Designing a minibinder against a Streptomyces acyl carrier protein

The binder covers one helix of a Streptomyces acyl carrier protein, together with the loops at either end. Leucine and valine side chains form a hydrophobic strip along this surface, bordered by polar and mostly acidic residues.

Target sequence: MSNPTHEQLYDRLVAVLQYLHDAPAEQLTPDATYAGLGVDSLTMVEISLRLERELGVEVTDTELSQDLSLAETVRLIESKLSADGPLHQTTA

The starting minibinder, 81 residues long: SIRKYIRFVEYVEKEMPKQAEEILKGFSLLSKRLRRRVLAVFQELLEILEENPEKRKLAESLIKKLLAFIVRKGKKIEAAQ

In silico complex, binder last:
């Protein structure tokens, strides 16, 4: 089980957002923020839930704020996946 | 479903007794489509809360955000009427 690439994570986030939030695809750019896209707090909860379910990544409501951009969200996910240590196990 | 609604009401009345009337009023004002979305999200969070002790803080935080959304949306709908 290898970590998804940055682009794979970004494409997944955009797909999730398109399903949950009816915005034109051209508005879903890396620099767009959830506030700028008009994403409400229910949709923010749904995004957090999807990230936990699909990736096992725990992103809190304070970390996934409406001021966050899509690119910043991907970087947050990447940092969570790296901190969890995907397949590397050591016996100490 | 009716089971999801009952579990939602039970949780709200047990865990948020002082806010329960306001939360349930807000919920009743939502459209049918929005009520269904809210119950689906709540049920999934409740399952995490009940089945994953290590994720309890996350689940409780997101439930509180969901409940706050219900209250705010209900007040907005009520004000528009």
């Amino acid at each position: 089980m290898s970590n998804p690439t940055h682009e794979q994570l970004y494409d997944r986030l955009v797909a999730v957002l398109q399903y949950l939030h009816d915005a034109p695809a051209e508005q879903l750019t890396p620099d767009a923020t959830y506030a700028g896209l008009g994403v409400d707090s229910l949709t923010m909860v749904e995004i957090s839930l999807r990230l936990e379910r699909e990736l096992g990544v725990e992103v809190t409501d304070t970390e996934l704020s409406q001021d966050l951009s899509l690119a910043e969200t991907v970087r947050l996910i990447e940092s969570k996946l790296s901190a969890d240590g995907p397949l590397h196990q050591t016996t100490a | 479903s009716i089971r999801k609604y009952i579990r939602f009401v039970e949780y709200v009345e047990k865990e948020m007794p002082k806010q329960a009337e306001e939360i349930l009023k807000g919920f009743s004002l939502l459209s049918k489509r929005l009520r269904r979305r809210v119950l689906a999200v709540f049920q999934e969070l409740l399952e995490i809360l009940e089945e994953n002790p290590e994720k309890r803080k996350l689940a409780e935080s997101l439930i509180k955000k969901l409940l706050a959304f219900i209250v705010r949306k209900g007040k907005k709908i009520e004000a528009a009427q």

All structures and binding outcomes here are computational estimates, and none has been measured.

The binder meets the target with its third and fourth helices. From helix 3, Arg37 and Glu44 form salt bridges with target Glu46 and Arg53, while Val41 and Leu45 lie along the strip. Binder Lys55, in the connecting loop, pairs with target Glu52. Helix 4 presents Leu58, Ser61, Leu62, Lys65, Phe69 and Arg72. Each round changes the best binder so far, called the reference, and is judged against it.

In round 1, the L66M/F69L variant is predicted to lose much of its affinity. In the reference, binder Leu66 only grazes target Leu42 and Val45, while binder Phe69 rests against target Asp40 and Leu42. The variant cannot be placed reliably on the target, and neither change can be blamed alone.

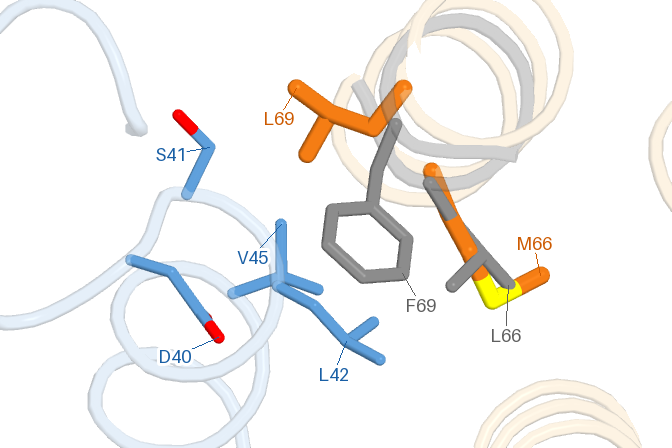
L66M/F69L near target Asp40, Ser41, Leu42 and Val45, with old side chains in gray, new ones in orange and target residues in blue. Here and below, any dashes link polar atoms that lie close in one sampled model; the discussion ignores those that don't recur across predictions.

In round 2, the model says R37L/E44D greatly weakens the interface. Leucine cannot replace the salt bridge from binder Arg37 to target Glu46. Aspartate keeps the charge of binder Glu44 but is one carbon shorter, so it may fall short of target Arg53. Both explanations are inferences, since no dependable complex emerges.

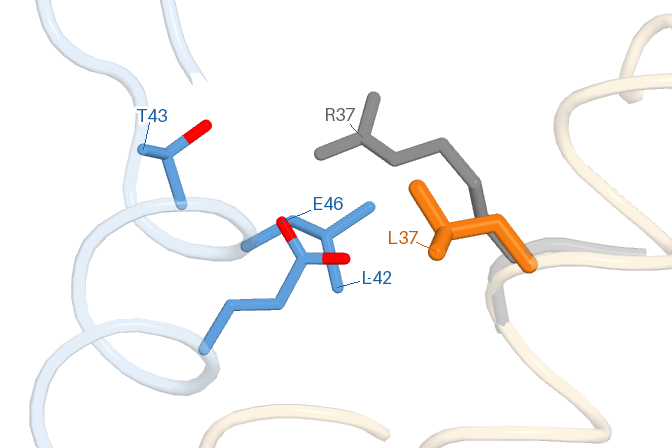
R37L overlaid on the reference pose, beside target Leu42, Thr43 and Glu46.

Round 3 tries F69L/R72A, and predicted affinity stands far below that of the reference. Binder Leu69 touches target Ser41 instead of Asp40 and Leu42. Alanine at binder position 72 gives up the arginine's hydrogen bond to target Ser41 and makes no lasting contact. Either change could loosen this end of helix 4.

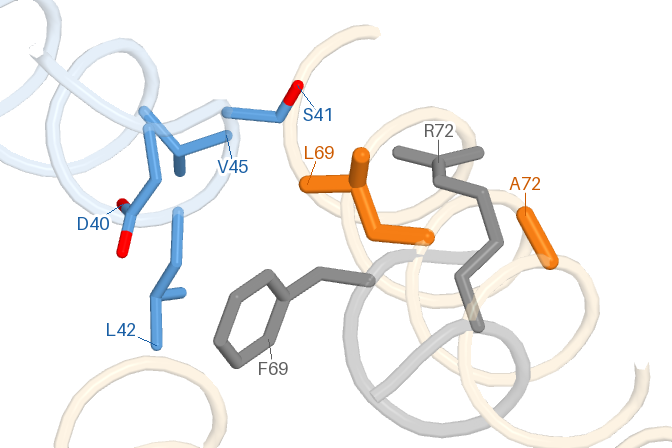
F69L/R72A with target Asp40, Ser41, Leu42 and Val45.

For the binder carrying S61N/F69L in round 4, the modelled association is strongly disfavored. Binder Ser61 hydrogen-bonds to target Asp61 in the reference, and the longer asparagine may not fit that geometry, though the variant's placement is too uncertain to tell. F69L has now appeared in three poor variants, but never alone, so its own cost is unknown.

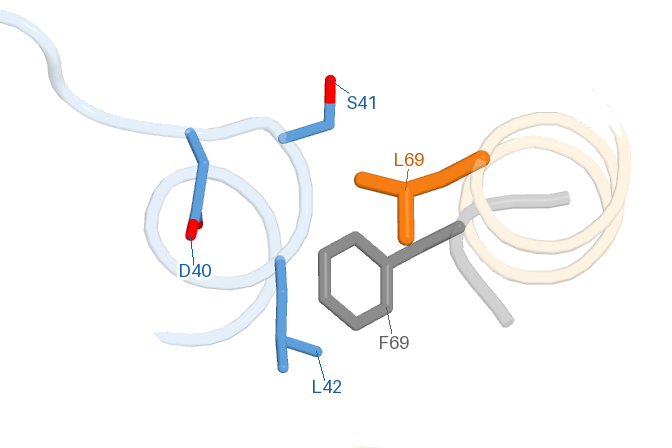
F69L beside target Asp40, Ser41 and Leu42.

The K64R/K65M variant of round 5 is expected to gain affinity. Binder Lys64 has no steady partner, whereas Arg64 forms a salt bridge with target Asp61. Binder Met65 keeps the lysine's contacts with target Ser41, Val45 and Asp61 and adds target Met44. Nearby, binder Ser61 gains a hydrogen bond to the backbone of target Asp61, and binder Leu62 reaches target Leu49. The new charge pair and the more hydrophobic side chain may both help. This variant becomes the reference.

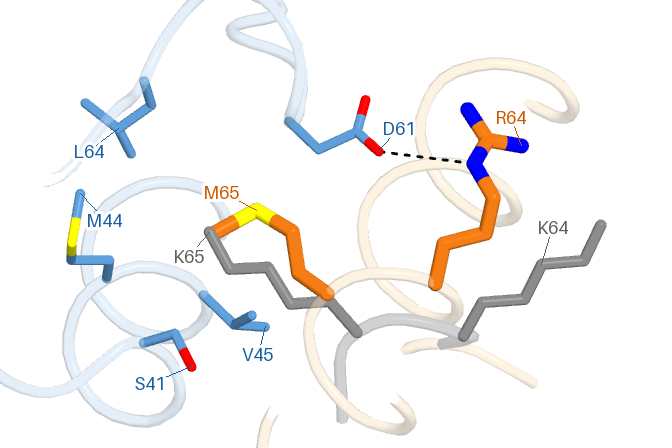
K64R/K65M with target Ser41, Met44, Val45 and Asp61.

In round 6, K55T sharply weakens the modelled interface. Binder Lys55 forms a salt bridge with target Glu52, and threonine has neither the charge nor the reach to do so. No convincing bound arrangement remains. Because this change comes alone, it shows directly that the prediction is sensitive to this loop position.

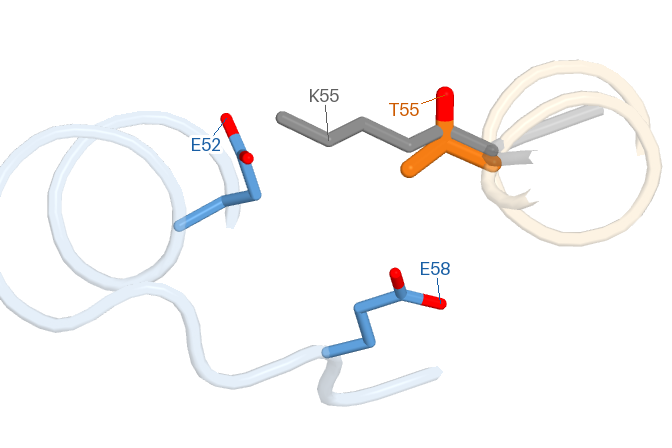
K55T overlaid on the reference pose, near target Glu52 and Glu58.

After L58N in round 7, computed affinity stands below that of the reference. Binder Leu58 lies against target Glu52 and Glu58. Asparagine touches target Glu58 and Thr60 instead, and binder Leu62 loses target Leu49, despite some gains elsewhere. Even glutamates have nonpolar stems, which a leucine probably covers better than a small amide does.

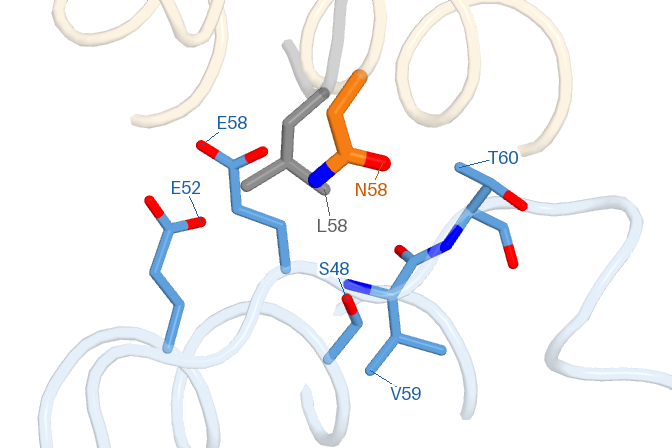
L58N among target Ser48, Glu52, Glu58, Val59 and Thr60.

With R37S/R64K in round 8, association is predicted to be heavily disfavored. Binder Arg37 touches target Leu42, hydrogen-bonds to Thr43 and pairs with Glu46, a combination beyond the reach of serine. The second change restores a lysine that earlier made no steady contact with target Asp61. Two salt bridges are therefore at risk, but the variant yields no trustworthy structure to inspect.

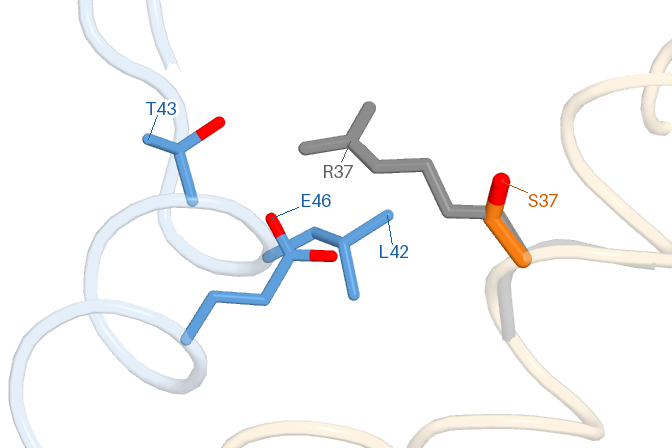
R37S overlaid on the reference pose, with target Leu42, Thr43 and Glu46.

In round 9, the L58F variant is predicted to gain affinity. Phenylalanine keeps the leucine's contacts with target Glu52 and Glu58 and extends to Val59, while binder Leu62 picks up target Val45. Taken with the asparagine result, this suggests that a broad nonpolar side chain suits the space between the target's helix and loop. L58F joins K64R/K65M in the reference.

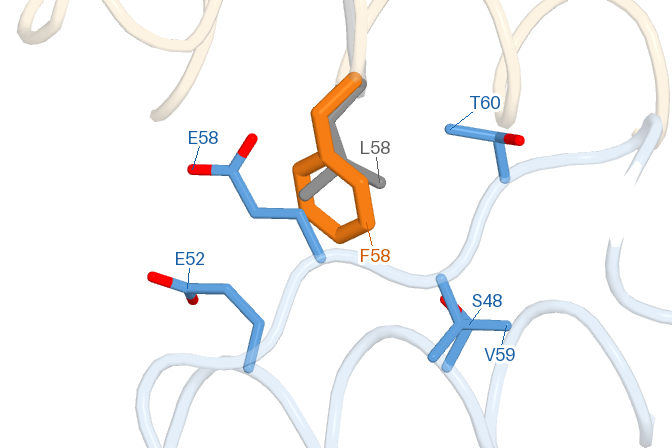
L58F among target Ser48, Glu52, Glu58, Val59 and Thr60.

In round 10, the model says F69I leaves the interface about as strong as before. Isoleucine trades the ring's contacts with target Asp40 and Leu42 for Ser41. Among other shifts, binder Leu62 gains target Thr60 and Asp61, while binder Ser61 loses some of its hold on them. Gains and losses seem to cancel, so a ring is not essential here. The reference keeps Phe69.

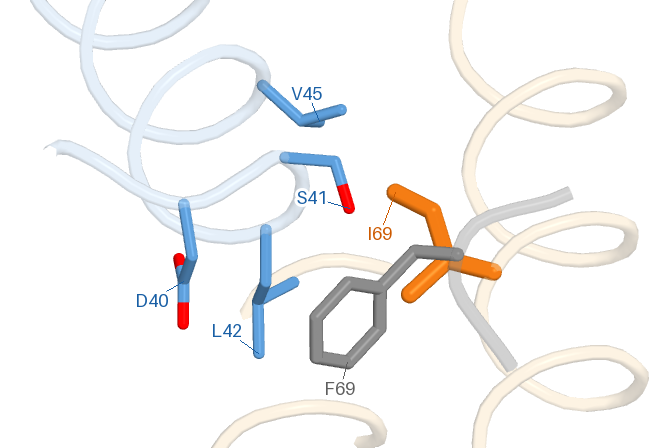
F69I with target Asp40, Ser41, Leu42 and Val45.

Round 11 brings K55L/R64E, and expected affinity falls far below that of the reference. Leucine removes the charge that pairs with target Glu52, and glutamate puts a negative charge where arginine paired with target Asp61. Lost attraction and added repulsion are plausible causes, although the variant has no reliable pose to confirm them.

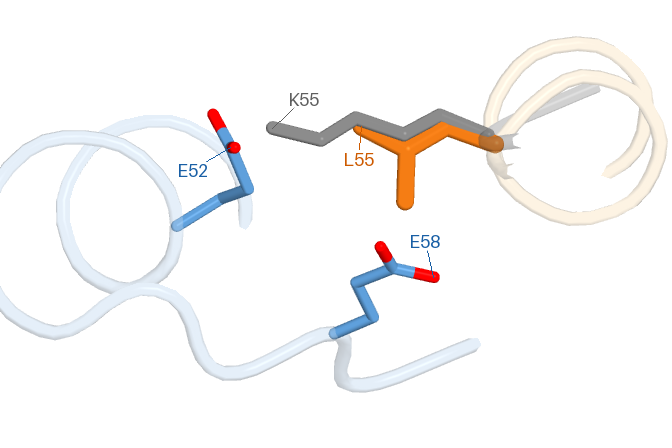
K55L overlaid on the reference pose, beside target Glu52 and Glu58.

For the binder carrying V38Y in round 12, computed association is on par with the reference. Valine and tyrosine alike only brush target Leu42, although binder Leu66 now settles against target Val45. Position 38 seems peripheral enough to accept bulk without profiting from it, and the change is not kept.

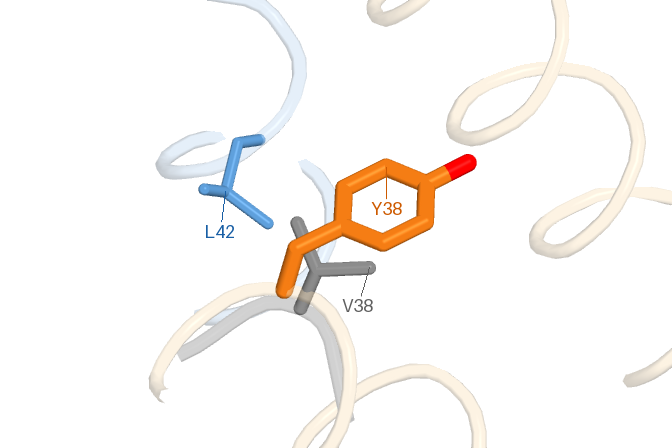
V38Y next to target Leu42.

The E44R/K55Y variant of round 13 is expected to lose a great deal of affinity. Binder Arg44 still touches target Leu49, but it sets a positive charge near target Arg53, the glutamate's former partner. Binder Tyr55 lies against target Glu52 and Glu58, with a hydrogen bond to Glu52 replacing the salt bridge. Staying in contact apparently does not make up for losing complementary charges.

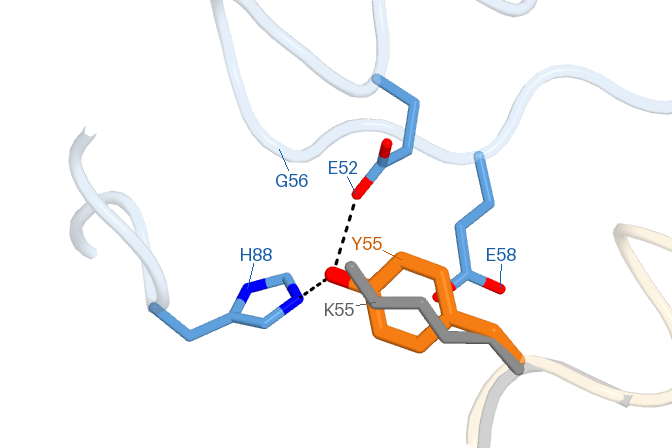
K55Y with target Glu52, Gly56, Glu58 and His88.

In round 14, V38T/L66N weakens the predicted interface. Binder Thr38 meets target Leu42 more fully than valine does, and binder Asn66, like the leucine, only skims target Leu42 and Val45. These contacts do not explain the loss. Polar groups may be costly beside the hydrophobic strip, or may disturb the binder's own packing.

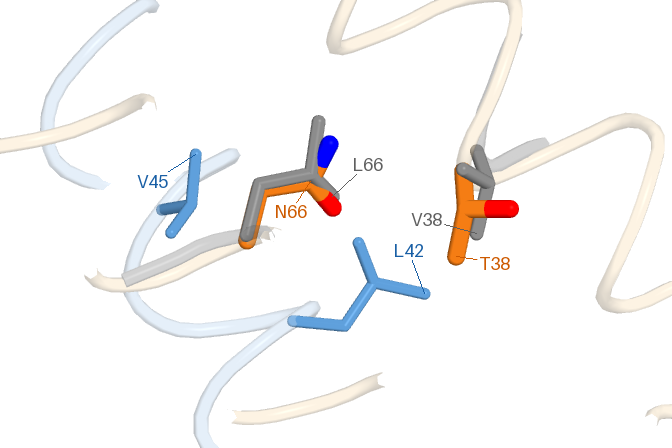
V38T/L66N near target Leu42 and Val45.

After F69Y in round 15, modelled affinity stands about level with that of the reference. Tyrosine covers target Asp40 and Leu42 as phenylalanine does, although binder Val41 slips off target Leu42. The added hydroxyl brings no evident benefit, and the reference is unchanged.

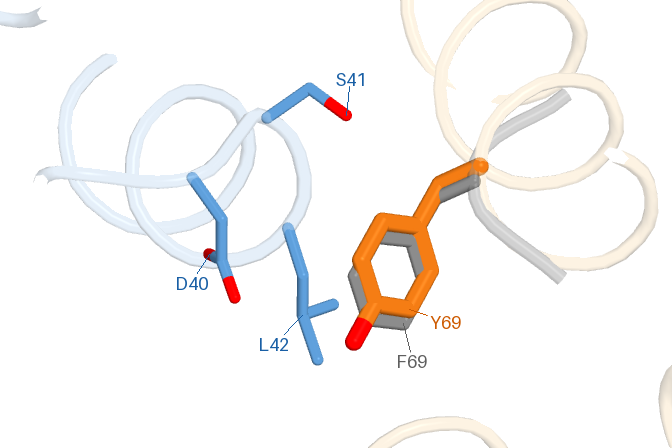
F69Y beside target Asp40, Ser41 and Leu42.

With L62V in round 16, predicted association is disfavored. Binder Leu62 spans target Val45, Ser48 and Leu49, of which the shorter valine reaches only Val45. Binder Val41 also loses target Leu42, and binder Phe69 loses target Asp40. This central position probably needs enough length to fill the space over the target helix.

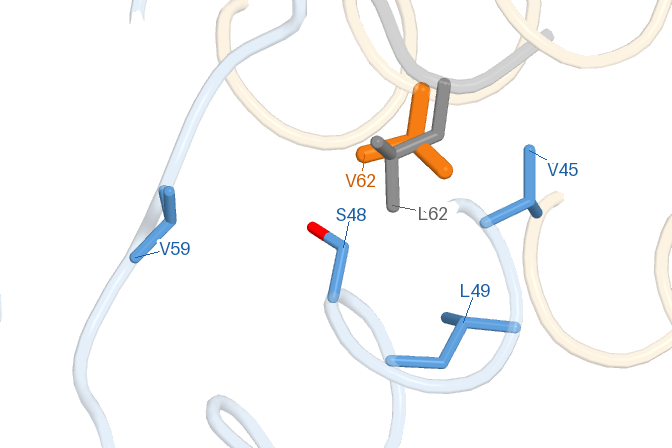
L62V with target Val45, Ser48, Leu49 and Val59.

In round 17, the R64Y/F69M variant is computed to lose much of its affinity. Binder Tyr64 hardly reaches target Asp61, and the salt bridge is gone. Binder Met69 exchanges target Asp40 and Leu42 for Ser41. Isoleucine makes the same exchange without harm, which points toward the lost arginine, though the two changes are not separated.

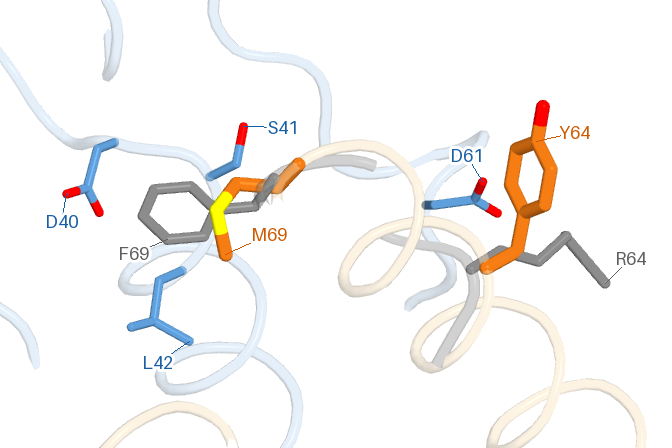
R64Y/F69M with target Asp40, Ser41, Leu42 and Asp61.

In round 18, the model says F58W/L62M leaves the strength of the interface much the same. Tryptophan retains the phenylalanine's partners, adds target Leu49 and Thr60, and hydrogen-bonds to target Ser48 and the backbone of Val59. Binder Met62 keeps target Val45 and Ser48 but swaps Leu49 for Thr60 and Asp61. More contacts need not improve a prediction, perhaps because burying polar groups has a cost. The reference stays.

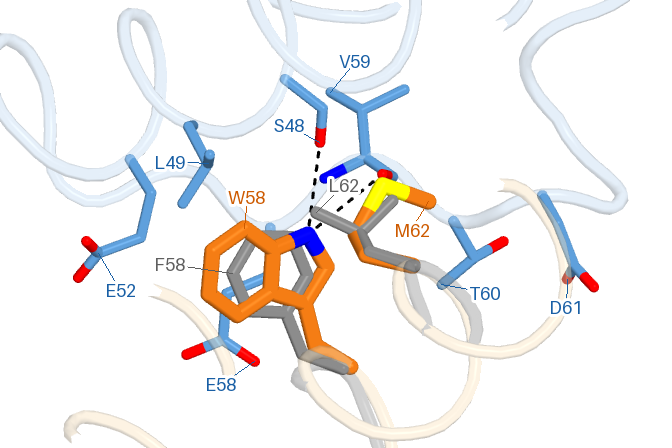
F58W/L62M among target Ser48, Leu49, Glu52, Glu58, Val59, Thr60 and Asp61.

Round 19 tries K55A/M65K, and predicted affinity stands below that of the reference. Binder Ala55 loses the salt bridge to target Glu52 and merely grazes Glu58. Binder Lys65 keeps the methionine's contacts with target Val45 and Asp61 and adds Ser41, but binder Ser61 and Leu62 both lose contacts. The loss fits the earlier results at position 55, although these contacts do not explain why it is milder.

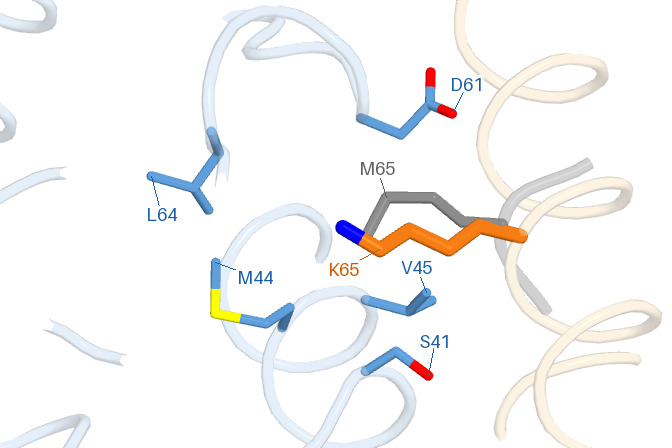
M65K with target Ser41, Met44, Val45 and Asp61.

The best design overall is the reference from round 9, carrying L58F/K64R/K65M. It is predicted to bind far better than the starting design, and its interface is modelled with confidence.

Final sequence: SIRKYIRFVEYVEKEMPKQAEEILKGFSLLSKRLRRRVLAVFQELLEILEENPEKRKFAESLIRMLLAFIVRKGKKIEAAQ

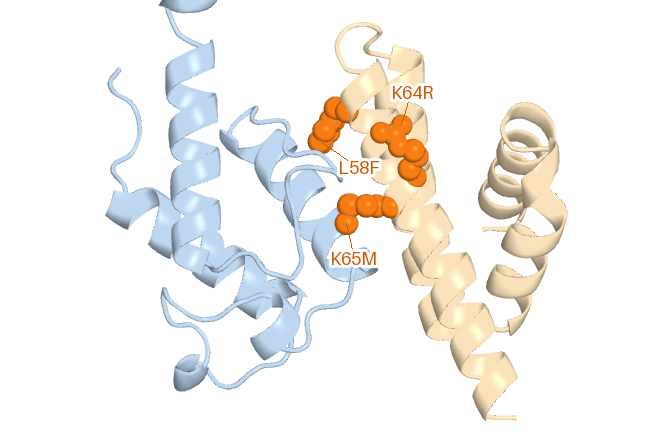
The final complex, with the target in pale blue, the binder in pale orange and the L58F/K64R/K65M side chains as orange spheres.

Against this target, the predictions favor a nonpolar center with side chains long enough to fill it. Binder Val41, Leu45, Leu62 and Met65 cover the strip of target Leu42, Val45 and Leu49. Binder position 58 favors an aromatic ring reaching target Val59, while binder Ser61 hydrogen-bonds to target Asp61 in the same loop. The edge is more permissive: binder position 69 accepts phenylalanine, tyrosine or isoleucine, and position 38 accepts valine or tyrosine.

Around that center, the predictions favor matched charges: binder Arg37, Lys55 and Arg64 facing target Glu46, Glu52 and Asp61, respectively, and binder Glu44 facing target Arg53. Of these binder residues, only Lys55 is changed on its own, but every variant that replaces one of them fares worse. The changes to avoid are those that remove or reverse these charges, shorten binder Leu62, or put small polar residues in place of nonpolar ones along the binding face.